# Designing a nanobody against an ABM domain-containing protein

Target, an ABM domain-containing protein from Oscillospiraceae: MLLLSVKYTARPGGGEKFVREITDSGILDAVRAEDGCISYDYYFSAESPDTVLLIEKWASPEQQEAHIQSAHMAELMNIKEKYILNTAVEKVVL

Starting nanobody (numbered sequentially, not by an antibody scheme): QVQLVESGGGLVQPGRSLRLSCAASGYTISNHRLAWYRQAPGKQRELVASIEELGFIYYADSVKGRFTISRDNGKNTVYLQMNSLKPEDTAVYYCNVNYDSYWGQGTQVTVSS

This is the structural model for those sequences.
Amino acid sequence: MLLLSVKYTARPGGGEKFVREITDSGILDAVRAEDGCISYDYYFSAESPDTVLLIEKWASPEQQEAHIQSAHMAELMNIKEKYILNTAVEKVVL
Amino acid sequence: QVQLVESGGGLVQPGRSLRLSCAASGYTISNHRLAWYRQAPGKQRELVASIEELGFIYYADSVKGRFTISRDNGKNTVYLQMNSLKPEDTAVYYCNVNYDSYWGQGTQVTVSS
């Protein structure tokens, strides 16, 4: 099982807009329907809504690799371009 | 101090190729987002291609299949191979490392018959 912790730093006022646009576009539902997606959840920092944490769980590293090659990853990247100033990723194999 | 130096731009005929290079100094490009942007006269700057932190490679629809972004970590350099160039590819091309952190000065690409 693969767990990813993805921490986004958004532009001022952009954290909630980022998550809202991903949700409203249908990307979130599409990712959650992918083969091997166990969970894919967004969280806001208690100290700042512009610090956004994404926790992903995938059944295997191969399924996570297929996810990053998908068409909706390109759409997600377009939304990320609007709002995000930095991304930090940590991976843990369970 | 960090410098990004673009090269490889110029004037070319439609259908030809150019290879842009961006050599970084004072900053190691490994494990960071790498991108090429372009700005045509009278237009907003647009993302052309990127290599994201997890390895996903993005291309704008207008260049997909014609342009290839790559990197050489040993040379601390990012590249943009531009094939089958069209007049609408005419722009100043900017190298970008780590989101808003570092930008090159830009290199002009002009595609004209």
């Amino acid at each position: 099982m693969l767990l990813l912790s993805v921490k986004y730093t958004a532009r001022p006022g952009g954290g909630e807009k980022f998550v809202r646009e991903i949700t409203d576009s249908g990307i979130l539902d599409a990712v959650r329907a992918e083969d091997g997606c166990i969970s894919y959840d967004y969280y806001f920092s208690a100290e700042s809504p512009d610090t956004v944490l994404l926790i992903e769980k995938w059944a295997s590293p191969e399924q996570q690799e297929a996810h990053i090659q998908s068409a909706h990853m390109a759409e997600l990247m377009n939304i990320k371009e609007k709002y995000i100033l930095n991304t930090a990723v940590e991976k843990v194999v369970l | 101090q960090v410098q990004l130096v673009e090269s490889g731009g110029g004037l070319v005929q439609p259908g030809r190729s150019l290879r842009l290079s961006c050599a970084a100094s004072g900053y190691t490009i490994s494990n960071h987002r790498l991108a090429w942007y372009r700005q045509a006269p009278g237009k907003q700057r647009e993302l052309v291609a990127s290599i994201e932190e997890l390895g996903f490679i993005y291309y704008a629809d207008s260049v997909k299949g014609r342009f290839t972004i790559s990197r050489d970590n040993g040379k601390n350099t990012v590249y943009l191979q531009m094939n089958s160039l069209k007049p609408e590819d005419t722009a100043v091309y900017y190298c970008n490392v780590n989101y808003d952190s570092y930008w090159g000065q830009g290199t002009q690409v002009t595609v004209s018959s």

All structures and binding changes here come from computation, not experiment.

## Design 1

Q: What do R33Y in CDR1 and E52Q in CDR2 do to the starting nanobody, our first template?

A: They are predicted to impair binding severely. In the template, Arg33 forms a salt bridge with the target's Glu81, while Glu52 pairs with its Lys80 and rests against Met77. The swaps remove both charges facing this helix, and no reliable pose emerges. Lost charge pairing may be responsible, but the two effects cannot be separated.

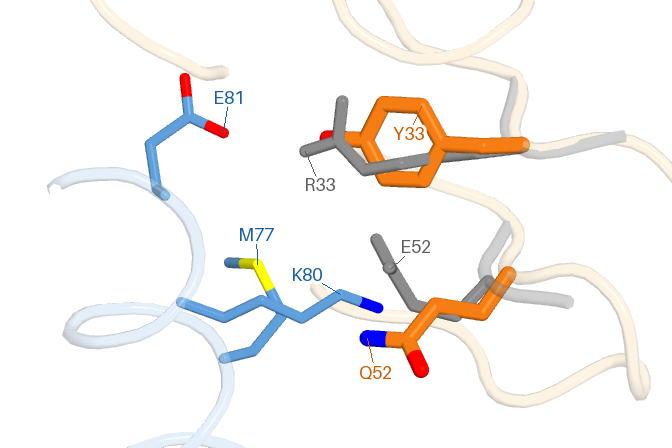
R33Y and E52Q overlaid on the template pose near target Met77, Lys80 and Glu81, with old side chains gray, new ones orange and target residues blue. In every panel, a dashed line is a polar contact in that particular model; a bond that most other predictions lack is treated as absent in the text.

## Design 2

Q: How does E52T fare together with Y99S in CDR3?

A: This design is far less likely to bind, by the model, and cannot be placed with confidence. Tyr99 hydrogen-bonds to the target's Lys80 and Thr87 and lies against Lys80, Leu85, Asn86 and Thr87. Serine is too small to cover that surface, and threonine cannot keep Glu52's salt bridge. Either loss could matter.

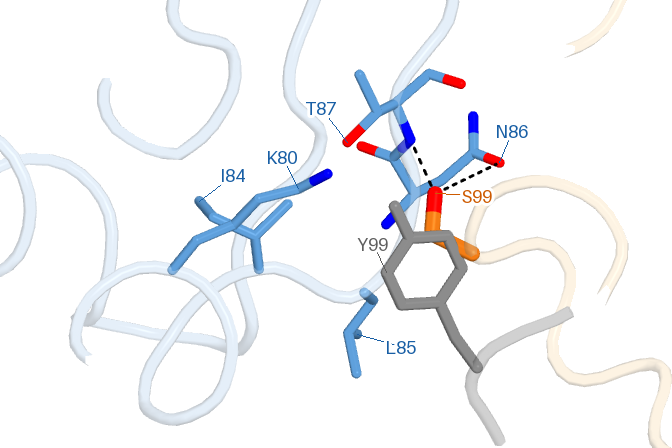
Y99S beside target Lys80 and Ile84 to Thr87.

## Design 3

Q: What follows from L54G in CDR2?

A: The nanobody is expected to be a weaker binder. Leu54 makes hydrophobic contact with Leu4 and Val89 on the target's strands. Glycine has no side chain to offer them and makes the loop more flexible, which may explain why the pose becomes uncertain.

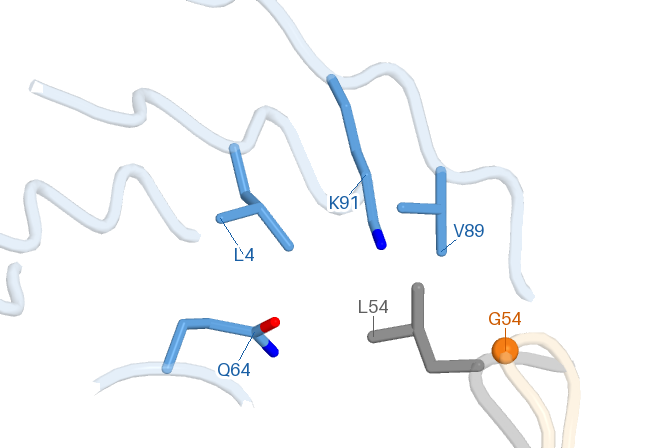
L54G overlaid on the template pose near target Leu4 and Val89.

## Design 4

Q: What happens when E52Y is paired with D100K in CDR3?

A: The pair is predicted to improve binding, and this becomes the template. Tyr52 gives up the salt bridge to the target's Lys80, but keeps contact with Met77 and both touches and hydrogen-bonds to Glu81. Position 100 trades a salt bridge with the target's Arg11 for packing and a backbone-to-backbone hydrogen bond with Leu85.

Nearby, the binder's Glu53 gains a hydrogen bond to target Thr87 and contact with Val89, and its Asn98 meets target Asn86. The binder's Tyr37 lets go of target Glu81, and its Leu54 of Val89. A closer fit along the target's strand may outweigh the lost salt bridges, though neither swap can be credited alone.

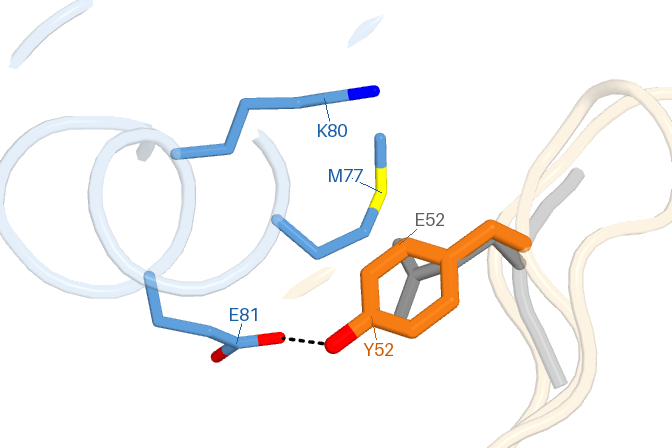
E52Y with target Met77, Lys80 and Glu81.

## Design 5

Q: What is the effect of Y99D and K100I, neighbors in CDR3?

A: A much weaker binder is expected, with no dependable pose. Tyr99 now spans the target's Ile84 to Thr87 and hydrogen-bonds to Lys80, a reach that the short, charged aspartate lacks. Isoleucine could in principle keep Lys100's backbone bond to target Leu85, so losing the ring is the likelier cause, although this pair does not prove it.

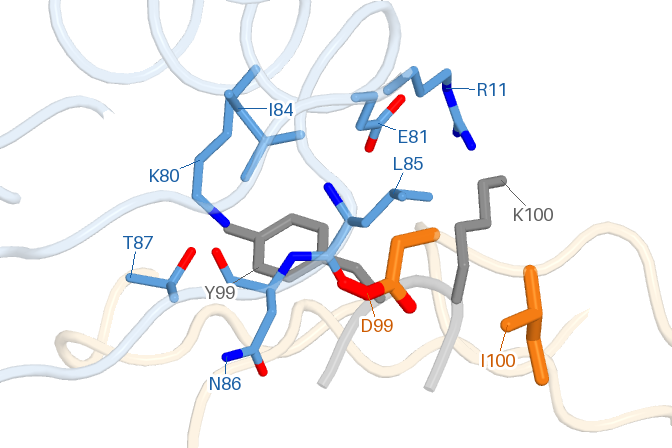
Y99D and K100I near target Arg11, Lys80, Glu81 and Ile84 to Thr87.

## Design 6

Q: Does H32N in CDR1 change anything?

A: Yes, the design is more likely to bind, by the model, and Asn32 joins the template. Histidine and asparagine both only graze the target's Thr87, so the contacts do not explain the gain.

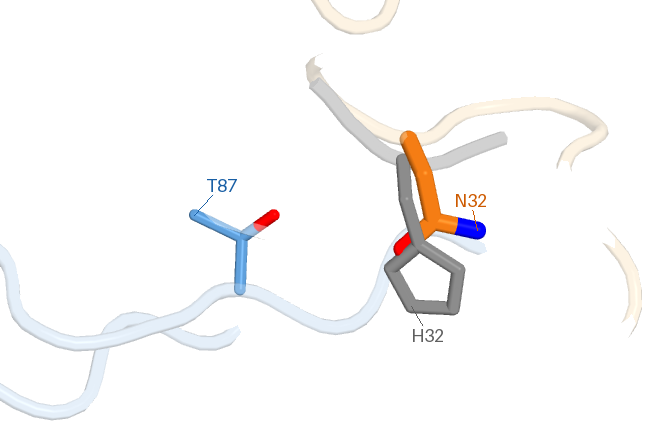
H32N next to target Thr87.

## Design 7

Q: What comes of combining F56S in CDR2 with Y99S?

A: Together they are predicted to impair binding greatly. Phe56 covers Met73, Ala74 and Met77, a hydrophobic patch on the target's helix, while Tyr99 covers the stretch from Ile84 to Thr87. Two small polar serines probably leave both surfaces bare, and the model finds no convincing pose.

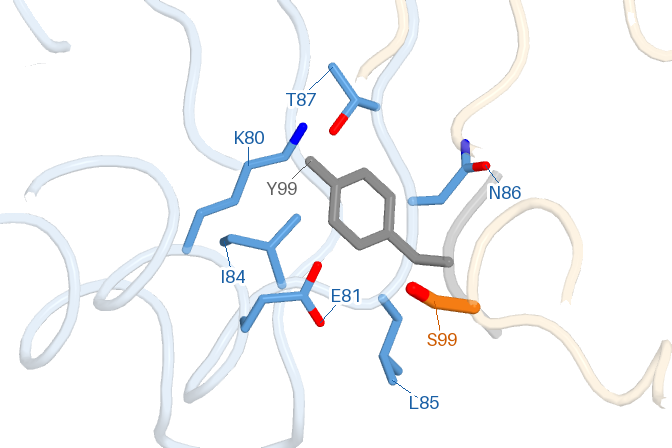
Y99S among target Lys80, Glu81 and Ile84 to Thr87.

## Design 8

Q: How does F56Y compare with the template?

A: It is expected to be a stronger binder, so the swap is kept. Tyrosine lies on the same target residues as phenylalanine: Met73, Ala74 and Met77. The ring still suits their nonpolar side chains, but no new contact accounts for the benefit of the hydroxyl.

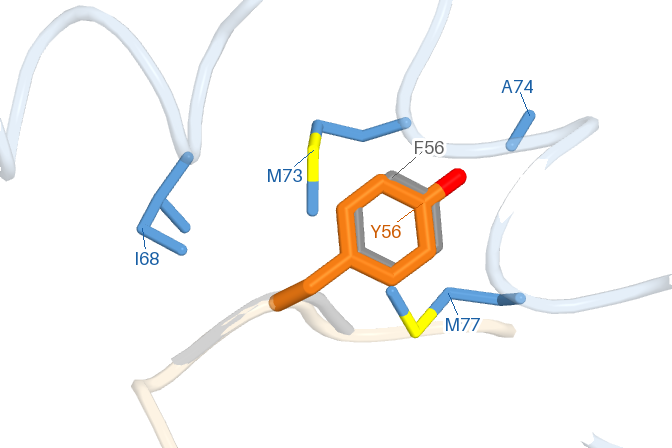
F56Y with target Ile68, Met73, Ala74 and Met77.

## Design 9

Q: What about Y52D, along with S101A in CDR3?

A: These swaps are predicted to improve binding, and both enter the template. Asp52 leaves the target's Met77 and Glu81 and restores a salt bridge with Lys80. Ala101, like the serine before it, only brushes target Leu85 and Asn86.

The binder's Tyr58 gains contact with target Met77, and its Tyr99 reaches Glu81 but loses the hydrogen bond to Lys80. The binder's Glu53 drops its contacts with target Thr87. A short acid may pair with the lysine while leaving room for neighboring rings, but Ala101 could also contribute.

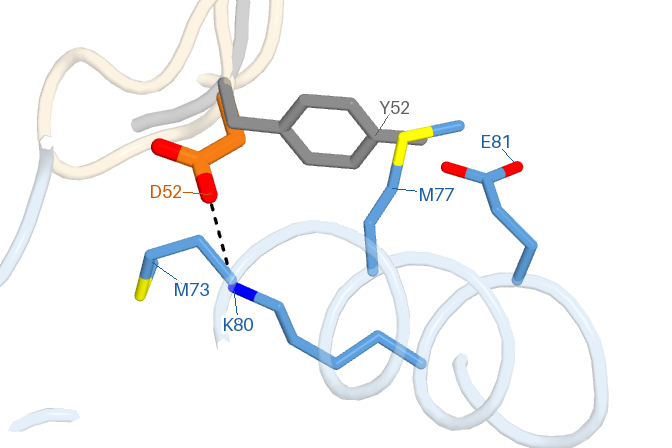
Y52D with target Met73, Met77, Lys80 and Glu81.

## Design 10

Q: Where does Y56N lead?

A: The result is far less likely to bind, by the model. Asn56 touches the target's Ile68 and Met77 and hydrogen-bonds to the Ile68 backbone, but abandons Met73 and Ala74. The binder's Asp52 picks up target Met77, while its Tyr58 loses Met77 and its Tyr99 loses Glu81. A new hydrogen bond apparently cannot replace an aromatic ring on this hydrophobic patch.

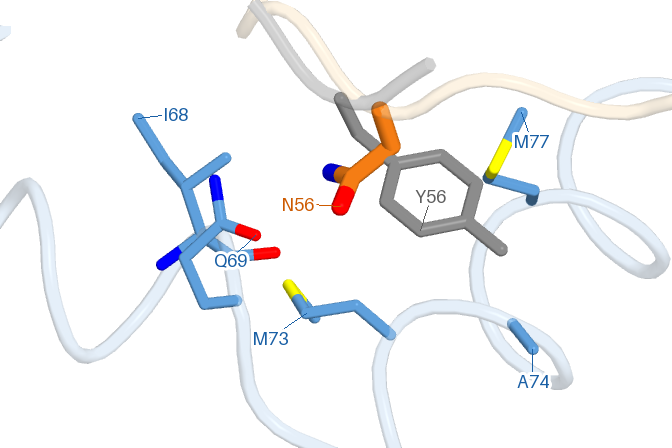
Y56N near target Ile68, Met73, Ala74 and Met77.

## Design 11

Q: What do E53D in CDR2 and K100N do together?

A: They are predicted to impair binding sharply. Yet Asp53 keeps the salt bridge to the target's Lys80 and the contact with Val89, and Asn100 keeps the backbone bond and packing with Leu85. Only the contact between binder Tyr99 and target Glu81 disappears, which hardly explains so large a drop.

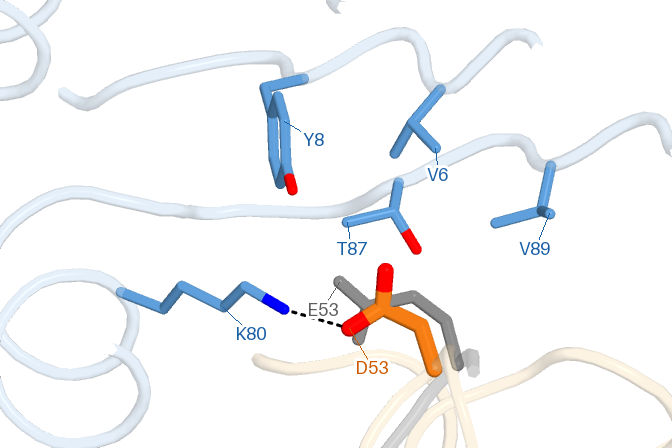
E53D with target Lys80, Thr87 and Val89.

## Design 12

Q: And if E53D is paired with K100D?

A: This too is expected to be a much weaker binder. Asp53 retains its contacts and adds packing and a hydrogen bond with the target's Thr87. Asp100 holds target Leu85 as lysine did, without recovering the original Arg11 salt bridge, and binder Tyr99 again loses target Glu81.

Designs 11 and 12 both shorten the acid at 53 and remove the positive charge at 100. Either could be costly, and the contacts do not say which.

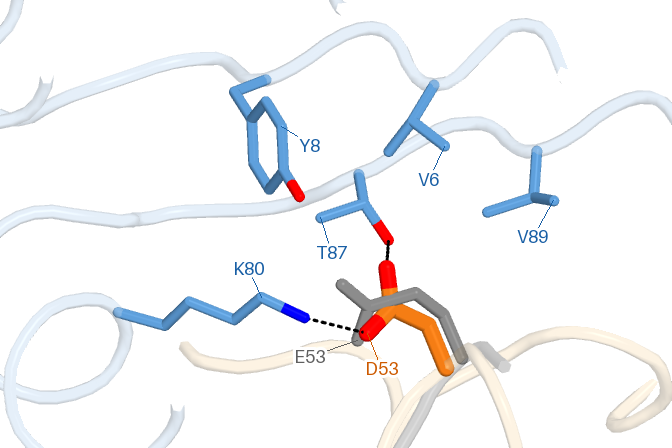
E53D beside target Val6, Tyr8, Lys80, Thr87 and Val89.

## Design 13

Q: How does the nanobody respond to Y58V in CDR2?

A: It becomes much less likely to bind, by the model. Tyr58 rests on the target's Met77, which the shorter valine scarcely reaches. The binder's Arg33, Asp52 and Tyr99 all gain contact with that methionine without making up the loss. This suggests that position 58 needs reach or a flat ring, beyond hydrophobicity alone.

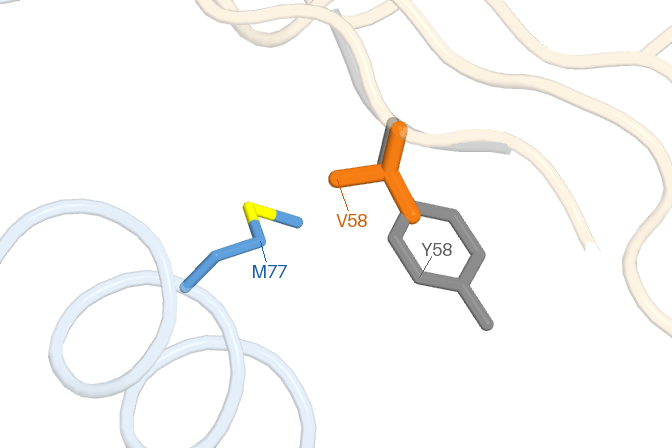
Y58V next to target Met77.

## Design 14

Q: What does N98I in CDR3 bring?

A: The swap is predicted to impair binding heavily, and the pose becomes unreliable. Asn98 lies against the target's Asn86 and hydrogen-bonds to both the backbone and side chain of Thr87. Isoleucine is similar in size, but its side chain cannot form hydrogen bonds, so it probably suits this polar stretch of strand poorly.

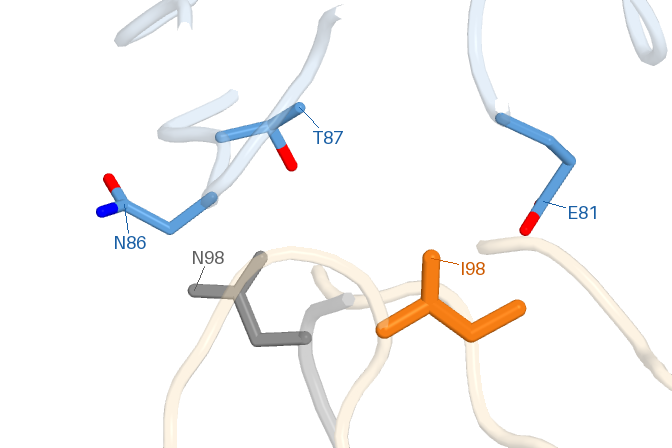
N98I overlaid on the template pose near target Glu81, Asn86 and Thr87.

## Design 15

Q: How do N98S and Y99D fare as a pair?

A: The expectation is a far weaker binder, with no trustworthy placement. Serine is polar but may be too short to reproduce Asn98's bonds to the target's Thr87. Aspartate removes a ring that now touches target Lys80, Glu81 and Ile84 to Thr87. The damage cannot be divided between them.

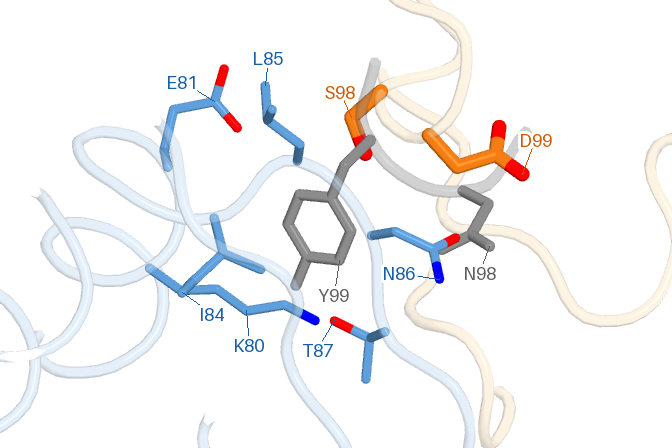
N98S and Y99D near target Lys80, Glu81 and Ile84 to Thr87.

## Design 16

Q: What if N98S is combined with Y99M?

A: By the model, this design is also far less likely to bind, and its pose is uncertain. Methionine is large and hydrophobic, but lacks the flat face that Tyr99 presents between the target's helix and strand. Since Asn98's bonds to target Thr87 are also at stake, methionine itself is not cleanly tested.

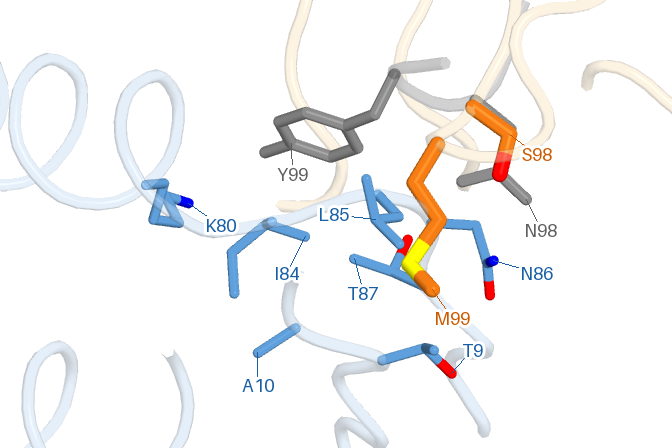
N98S and Y99M overlaid on the template pose near target Lys80 and Ile84 to Thr87.

## Design 17

Q: What does Y99D do on its own?

A: It is predicted to impair binding drastically, leaving no credible pose. Aspartate cannot match the ring's coverage of the target's Lys80, Glu81 and Ile84 to Thr87, and it brings a negative charge near Glu81. This swap alone could account for the outcome of design 15, and perhaps of design 5.

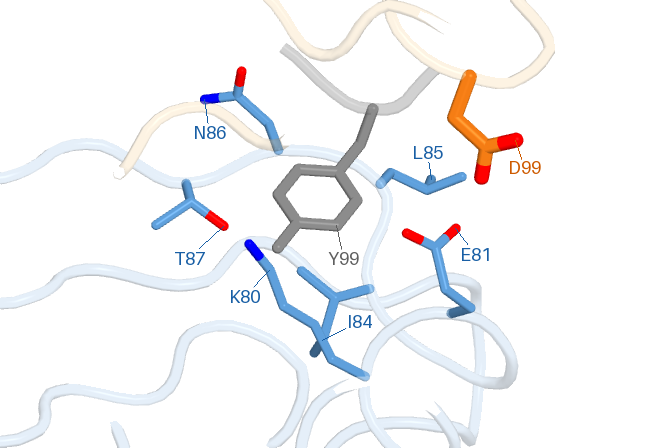
Y99D with target Lys80, Glu81 and Ile84 to Thr87.

## What the target wants

Design 9 is the best overall, carrying H32N, E52D, F56Y, D100K and S101A relative to the start. Its modelled interface is confident, and it is expected to be a much stronger binder than the starting nanobody.

Final sequence: QVQLVESGGGLVQPGRSLRLSCAASGYTISNNRLAWYRQAPGKQRELVASIDELGYIYYADSVKGRFTISRDNGKNTVYLQMNSLKPEDTAVYYCNVNYKAYWGQGTQVTVSS

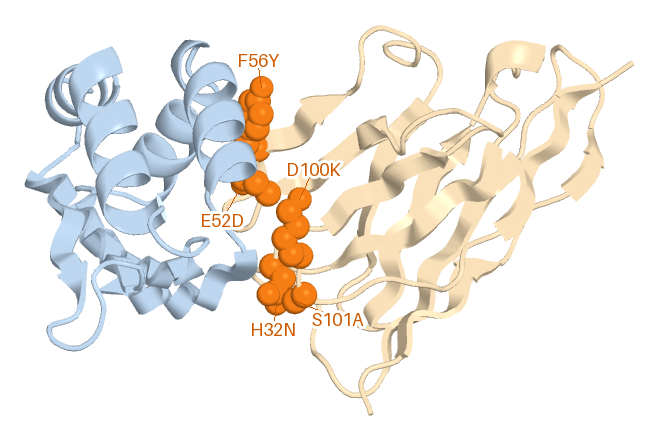
The final complex, with the target pale blue, the binder pale orange and side chains that differ from the start as orange spheres.

On the target's helix, the predictions favor aromatic rings over the hydrophobic patch: binder Tyr56 on Met73, Ala74 and Met77, and binder Tyr58 on Met77. They also favor complementary charges, with binder Arg33 facing target Glu81 and binder Asp52 and Glu53 facing target Lys80. An acid at 52 is not essential, since tyrosine also appears there in an improved design.

Along the target's strand, they favor binder Tyr99 reaching across from the helix, Asn98 hydrogen-bonding to target Thr87, and Lys100 pairing its backbone with target Leu85. The binder's Asn31 and Glu53 cover target Val89. Asn32 is preferred to histidine for reasons the contacts leave open.

The predictions argue against giving up the rings at binder positions 56, 58 and 99, against a nonpolar replacement for Asn98, and against glycine at 54, at least in the starting design. They also disfavor shortening Glu53 while replacing Lys100, even when nearly every contact appears to survive.